# Designing an antibody against ribosomal protein S8

The target is ribosomal protein S8 from Prototheca: MSSSLTKFQTAIITLKNNLSIKKKLYVLPYTKLIKTTLILAQNAGFIRNVLVVKLSKTKKIILYKQKYVKNKSLINNIVFYSKPGKRFYIKKKNIKNLPNRQITTYILSTNKGVLTDEEAILKNVGGELLISFN

The starting antibody Fv, with heavy (H:) and light (L:) chains each numbered sequentially: VH: QVQLQQPGADLVRPGVSVKLSCKASGYDFTDYLMNWVKQRPGQGLEWIGMIIPEYNEVRLSQKFKDKATLTVDKSSSTAYMQLSSPTSEDSAVYYCARFDVTYQDFDYWGQGTLVTVSA VL: DIVLTQSPASLTVSLGQRATISCRASKSLYFPNYNYLEWYQQKPGQPPKLLIYRASTLASGIPARFSGSGSRTDFTLTINPVEADDVATYYCQQTRSFPYTFGGGTKLEIK

Folding the sequences together gives this model.
């Protein structure tokens, strides 16, 4: 559990640092949580495409293309909430009260999967609040 | 302009390994993947595998795992495919093709190298 | 492996008419938001040329008389109107899953 969250946080820090680099092709280590989060970012229009490549029986990587408009990333900011050693959980009734939901996408780990705030409201679940981006 | 340069032909003796080259120009070599495709005379297209130049990582089709070895030289923007122990079944045109992760398509192709394995 | 079945194997049409080529996949090519099917044109002595990607998106520099349609397992390339320059073999390809695979090809001829 905490090892998985640590890997996730490291990957998202790498993603955040990559926002300032103009290279087009990037790699992240594979976990289901990282892959699912990148797919959600792609669906929200922030990432051009995500490709998982199985390199061996025990090793997969994620390749992704960063989306830029006029040489600027569409992701302005990424905020971390749940951290190893200090987990952050939110009840289903409180998700609607998260700040600036009209421009900010929140990512939650729930018992119904990794979801956006809008998906979590629709599925009537709370969970661990991981990150937000806008 | 994107170009993938391949030698036009290579005559090969049976059992003598051959190394085919594909020199890329007009783009950043490490931003795309390189693929190899086989086409026997009068027949269709068959995917051999791909290489990720930035990381020198390879994914081969199972059919070619003991036949083909893919490598790159990033400093010269050149991809290579080595055919081990060629037989007459390996006589074909071999294409390199650039793969764009954005669209997952083969957008630029080399002209192909005709490999003829003499009897 | 995903098998792509093209039909017909060959097709003869008159200039100015419509040509329709089918490609059927043994498994859905839709993931997560796109159908990963490509169409290529290949003339003798030349490499394949990308016509259509993501099933229906026209590649740069390709004339609008080429179009792609279909979803999941059933896909169509349409050439309308057919011109003399269109004499070639056409291949579909899937890039949904490794190993990437091609259809058997369709040879287009003009009457």

Every structure and binding outcome here comes from computation rather than experiment.

## Variant 1

Q: Does L:Pro32Asn affect how the antibody binds the target?

A: It seems to: predicted binding improves. In CDR-L1, proline rests against Ile39 on a target helix, whereas asparagine hydrogen-bonds to nearby Asn43. L:Asn33 and L:Tyr36 lose their bonds to target Asn43 and Asn49, but an amide at L:32 may be the better partner for this polar patch. This variant becomes the baseline.

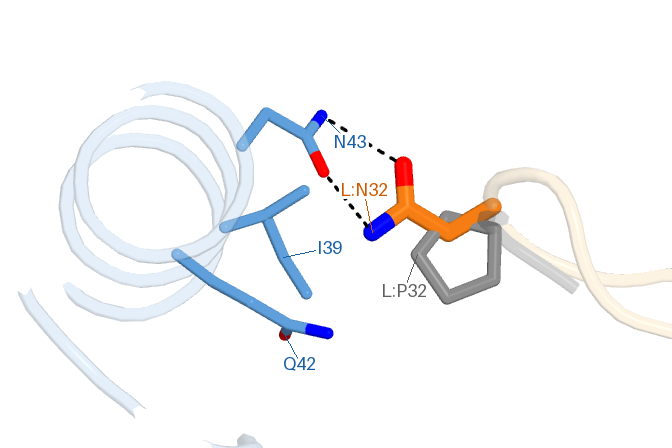
L:Pro32Asn, with the old side chain in gray, the new one in orange, and target Ile39, Gln42 and Asn43 in blue. Only one of the repeated predictions is pictured each time, with dashes for its possible hydrogen bonds; some don't hold up in repeat predictions, and the text doesn't count them.

## Variant 2

Q: True or false: combining H:Tyr55Gln, H:Phe99Pro and L:Arg54Tyr would outperform the baseline?

A: False, it is predicted to underperform badly. In the baseline, H:Tyr55 and H:Phe99 cover target Val27 and Leu51, while L:Arg54 grazes Asn49. The variant cannot be placed reliably, so its contacts are unknown. Removing aromatic cover from hydrophobic strand residues is one possible cause.

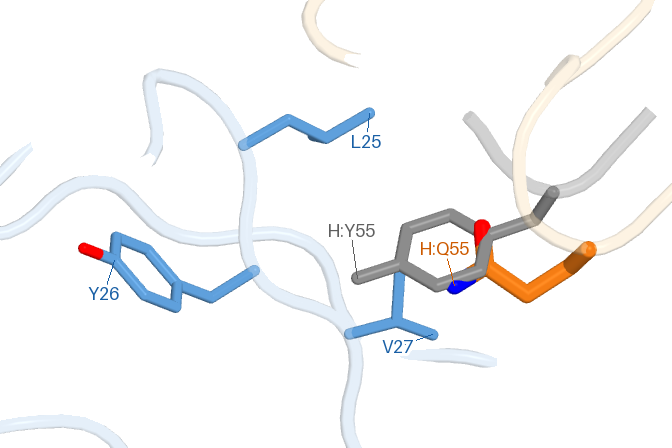
H:Tyr55Gln beside target Leu25, Tyr26 and Val27.

## Variant 3

Q: Does the variant with H:Ile52Leu, L:Arg54Asp and L:Tyr100Gln bind more tightly than the baseline?

A: No, predicted binding is far weaker. Beforehand, H:Ile52 sits against target Leu63, and the light-chain residues only brush Asn49 and Leu51. No dependable complex emerges afterward, so contacts cannot explain the drop.

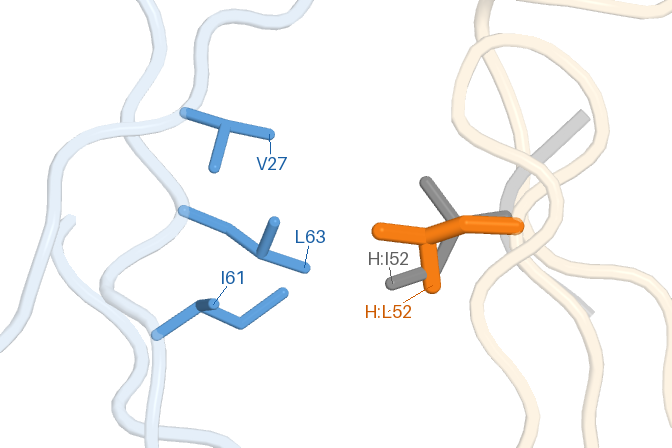
H:Ile52Leu with target Val27, Ile61 and Leu63.

## Variant 4

Q: Is pairing H:Thr102Tyr with L:Asn32Ser expected to improve, impair or maintain binding?

A: It is expected to impair binding severely. The CDR-H3 tyrosine keeps threonine's contact with target Arg48, adds a hydrogen bond to it and reaches Lys65. The serine still bonds to target Asn43. Elsewhere, L:Tyr36 regains target Asn49, while H:Asp31 loses its bond to the backbone of target Lys24. These contacts do not readily explain so large a decline.

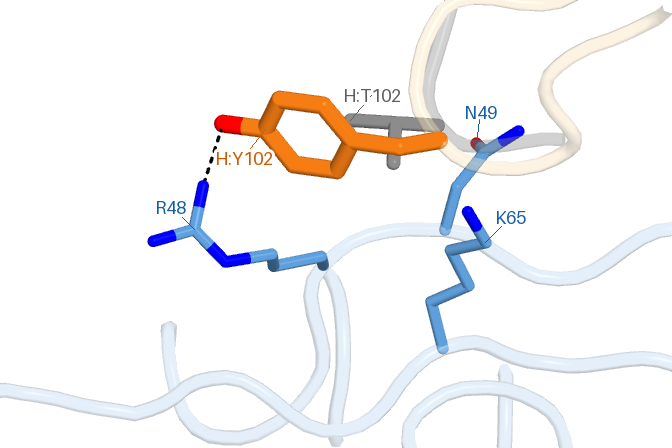
H:Thr102Tyr near target Arg48, Asn49 and Lys65.

## Variant 5

Q: Will the target be bound less tightly after H:Val101Leu and L:Tyr100Met?

A: No, more tightly, according to the prediction. In CDR-H3, valine touches target Leu25, Leu51 and Lys65. Leucine keeps these contacts and the backbone hydrogen bond to target Asn49, and also packs against Asn49, Leu63 and Tyr64. Neighboring H:Thr102 trades target Arg48 for a bond to Lys65.

The methionine, like the tyrosine before it, hardly reaches target Leu51. Fuller coverage of the strands by leucine is therefore plausible as the cause, though neither substitution is tested alone. Both join the baseline.

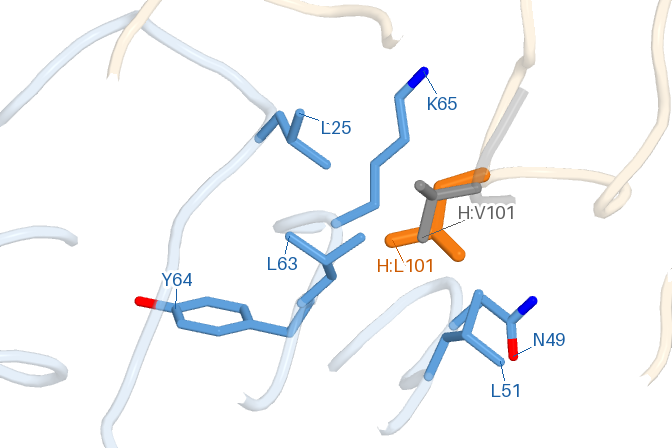
H:Val101Leu among target Leu25, Asn49, Leu51, Leu63, Tyr64 and Lys65.

## Variant 6

Q: Does H:Asp31Glu make a difference to binding?

A: It seems to: modelled binding weakens. The CDR-H1 aspartate hydrogen-bonds to the backbone of Lys24 in a target loop. Glutamate still touches Lys24 but loses that bond, and H:Thr30 loses its bond to target Lys23. Despite gains elsewhere, including a salt bridge from H:Glu54 to Lys23, the longer acid appears to fit this loop less well.

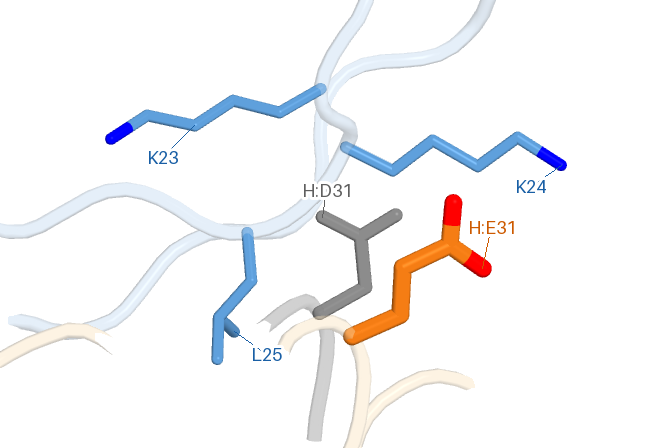
H:Asp31Glu beside target Lys23, Lys24 and Leu25.

## Variant 7

Q: True or false: H:Asp31Trp with H:Asp100Trp would beat the baseline?

A: False, it is predicted to fall far short. In the baseline, H:Asp31 bonds to the target's Lys24 backbone and H:Asp100 forms a salt bridge with Lys65. The variant has no trustworthy placement. Bulky, neutral rings are probably poor replacements for small acids beside these lysines.

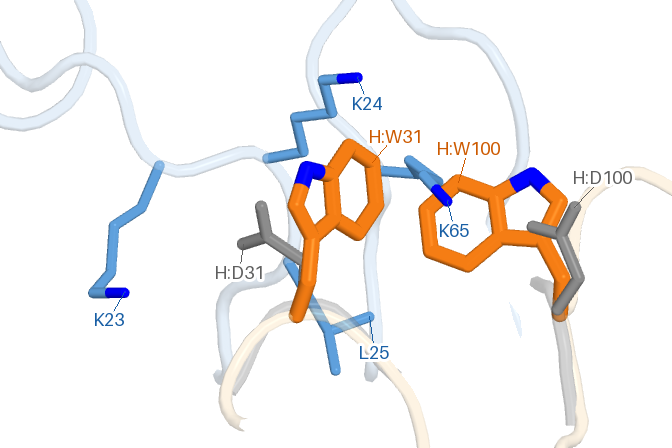
H:Asp31Trp and H:Asp100Trp laid onto the earlier design's pose, with target Lys23, Lys24, Leu25 and Lys65.

## Variant 8

Q: Does the H:Leu101Glu variant hold the target more tightly than the baseline?

A: No, computed binding is weaker. Glutamate keeps the backbone bond to target Asn49 and most of leucine's packing, but loses Tyr64, while H:Gln104 leaves target Leu51. Placing a charge against the target's leucines likely carries a cost, since the acid must shed water to sit there.

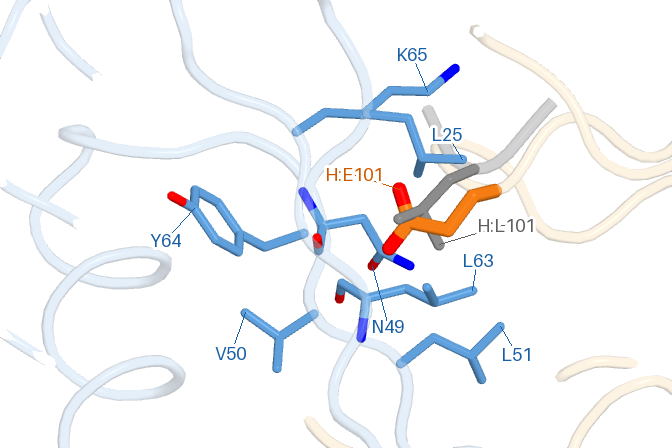
H:Leu101Glu among target Leu25, Asn49, Leu51, Leu63, Tyr64 and Lys65.

## Variant 9

Q: Should H:Leu33Val, H:Glu57Leu and L:Phe98Pro together improve, impair or maintain binding?

A: They are predicted to improve it. At H:57 in CDR-H2, leucine gives up glutamate's salt bridge to target Lys59, keeps Leu55 and adds Val27. The shorter H:Val33 only skims target Leu25 and Leu63. L:Pro98 retains phenylalanine's contact with target Val53, which H:Met50 now also touches. Better hydrophobic matching may outweigh the lost salt bridge, but the credit cannot be divided. All three enter the baseline.

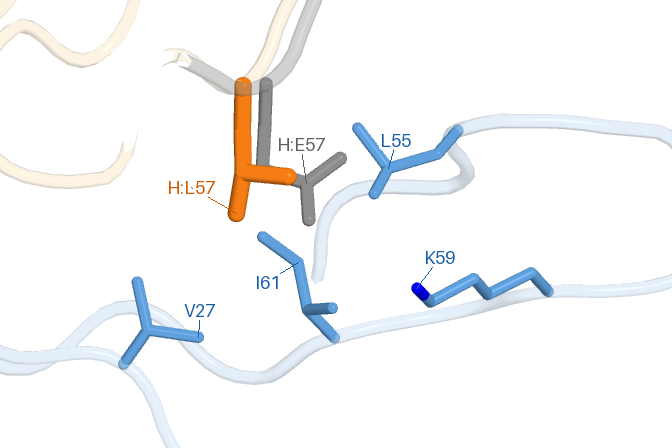
H:Glu57Leu with target Val27, Leu55, Lys59 and Ile61.

## Variant 10

Q: Will the target be held less tightly after L:Asn33Thr?

A: No, about equally tightly in the prediction. Asparagine only grazes target Asn43, and threonine makes no lasting contact, so there seems little to lose. The baseline stays.

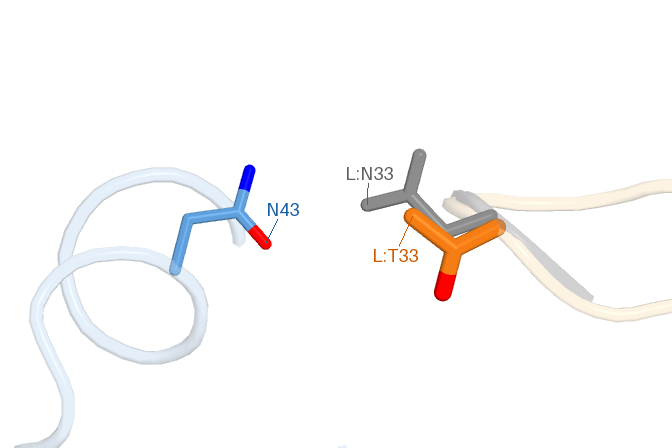
L:Asn33Thr near target Asn43.

## Variant 11

Q: Do L:Asn33Arg, L:Thr57Asn and L:Met100Trp together affect binding?

A: They don't appear to: predicted binding is about the same. Arginine lies against target Asn43 and bonds to its backbone, and tryptophan settles on Leu51, where the old residues made only glancing contact. L:57 has no stable target contact either way. The added contacts bring no evident benefit, and the baseline is unchanged.

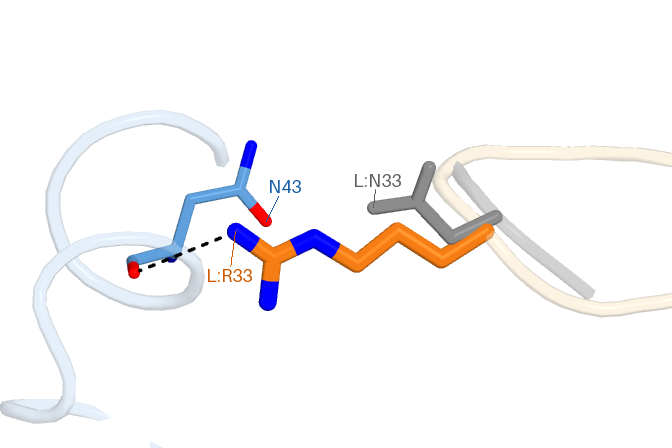
L:Asn33Arg near target Asn43.

## Variant 12

Q: True or false: combining H:Met50Trp, H:Tyr55Asp and H:Leu101Thr would outperform the baseline?

A: False, it is expected to do far worse. Tryptophan keeps target Val53 and adds Leu63. Aspartate still touches target Val27, but loses tyrosine's bond to that backbone and its contact with Tyr26. Threonine keeps the backbone bond to target Asn49, yet its packing shrinks to Leu25. Reduced coverage of the strands probably contributes.

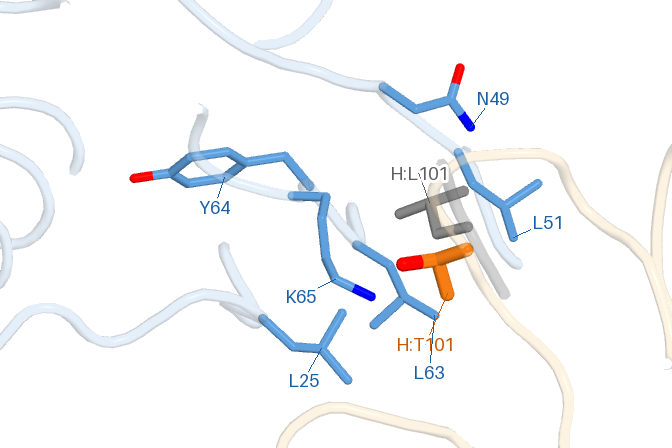
H:Leu101Thr with target Leu25, Asn49, Leu51, Leu63, Tyr64 and Lys65.

## Variant 13

Q: Does the H:Leu101Ser variant bind more tightly than the baseline?

A: No, modelled binding is weaker. The backbone bond to target Asn49 survives, but all of leucine's packing disappears. Alongside the glutamate result, this suggests that H:101 needs both bulk and hydrophobic character.

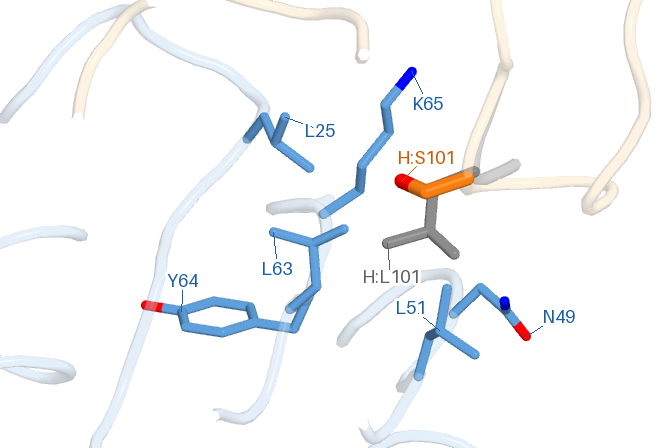
H:Leu101Ser with target Leu25, Asn49, Leu51, Leu63, Tyr64 and Lys65.

## Variant 14

Q: Are H:Tyr55Phe and H:Phe99Tyr together likely to improve, impair or maintain binding?

A: They are predicted to impair it. H:Phe55 keeps target Tyr26 and Val27 and adds Leu25, but lacks the hydroxyl and the bond to the Val27 backbone. H:Tyr99 stays on target Leu51, while H:Leu101 loses touch with it. Either the removed hydroxyl or the added one could be responsible.

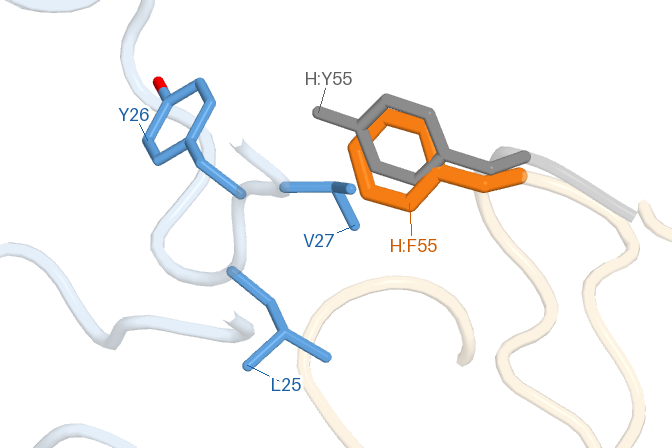
H:Tyr55Phe beside target Leu25, Tyr26 and Val27.

## Variant 15

Q: Will the target be bound less tightly after L:Asn32Ile?

A: Yes, less tightly, the prediction says. In this baseline, asparagine hydrogen-bonds to target Gln42 and Asn43. Isoleucine instead leans on Ile39 and Gln42, and L:Phe31 loses target Lys35. As with the original proline, nonpolar contact here seems worth less than asparagine's hydrogen bonding.

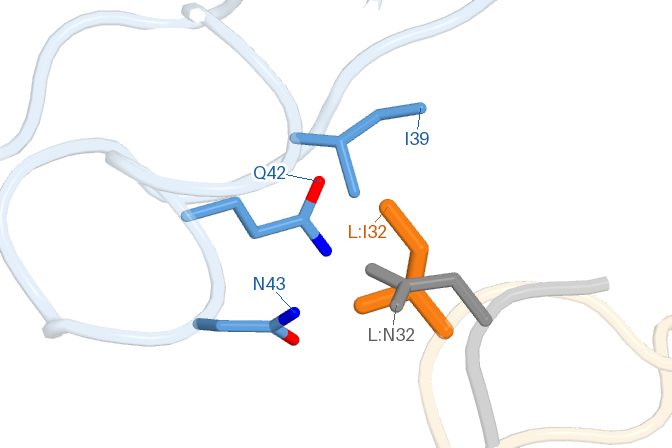
L:Asn32Ile with target Ile39, Gln42 and Asn43.

## Variant 16

Q: Does pairing H:Asp31Pro with H:Tyr55Leu affect binding?

A: It seems to: predicted binding weakens sharply. The new residues still touch target Lys24 and Val27, respectively, but neither bonds to the backbone there. Contact with target Tyr26 also goes, as do the links from H:Asp28 and H:Thr30 to Lys23. Losing this polar network may explain the decline.

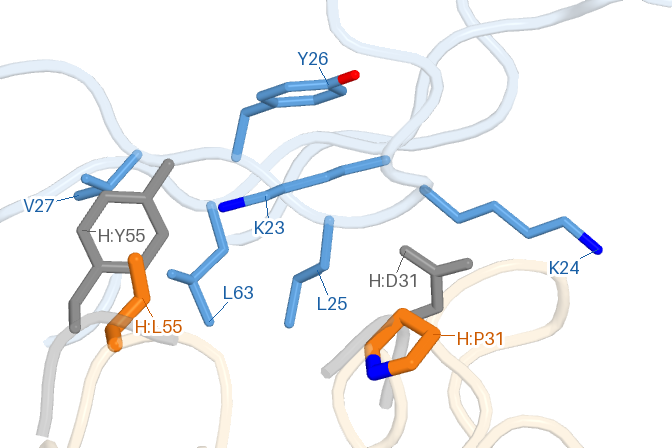
H:Asp31Pro and H:Tyr55Leu with target Lys23, Lys24, Leu25, Tyr26, Val27 and Leu63.

## The final design

Variant 9 is the best overall, with predicted binding far better than the start. It carries H:Leu33Val, H:Glu57Leu, H:Val101Leu, L:Pro32Asn, L:Phe98Pro and L:Tyr100Met.

Final sequence: VH: QVQLQQPGADLVRPGVSVKLSCKASGYDFTDYVMNWVKQRPGQGLEWIGMIIPEYNLVRLSQKFKDKATLTVDKSSSTAYMQLSSPTSEDSAVYYCARFDLTYQDFDYWGQGTLVTVSA VL: DIVLTQSPASLTVSLGQRATISCRASKSLYFNNYNYLEWYQQKPGQPPKLLIYRASTLASGIPARFSGSGSRTDFTLTINPVEADDVATYYCQQTRSPPMTFGGGTKLEIK

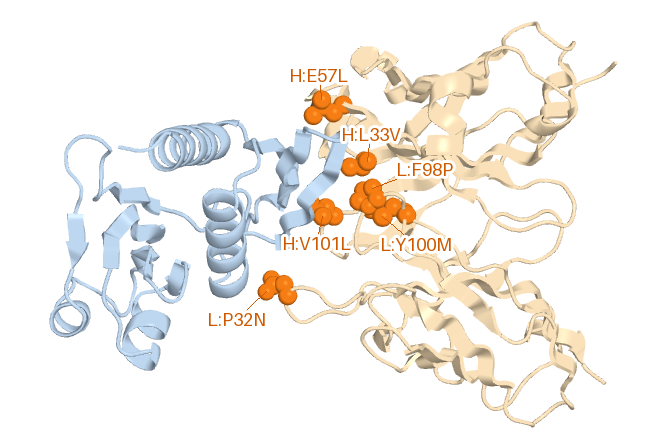
The final complex, with the target in pale blue, the antibody in pale orange, and side chains that differ from the start as orange spheres.

## What this target wants

The predictions favor hydrophobic coverage of the target's strands. Leucine is the preferred residue among those tried at H:101, where it spans target Leu25, Leu51 and Leu63. Around it, H:Phe99 meets target Leu51, H:Ile52 meets Leu63, H:Met50 and L:Pro98 meet Val53, and H:Leu57 meets Val27 and Leu55, although none of these is tested alone.

They also favor well-fitted polar groups around that patch: a short acid at H:31 for the target's Lys24 backbone, and asparagine at L:32 for Gln42 and Asn43. Combined substitutions suggest keeping H:Tyr55 for the target's Val27 backbone and H:Asp100 for Lys65.

The predictions argue against small polar or acidic residues at H:101, a longer acid at H:31, and nonpolar residues at L:32. Positions L:33, L:57 and L:100 tolerate some change, but extra contacts at L:33 and L:100 bring no predicted gain.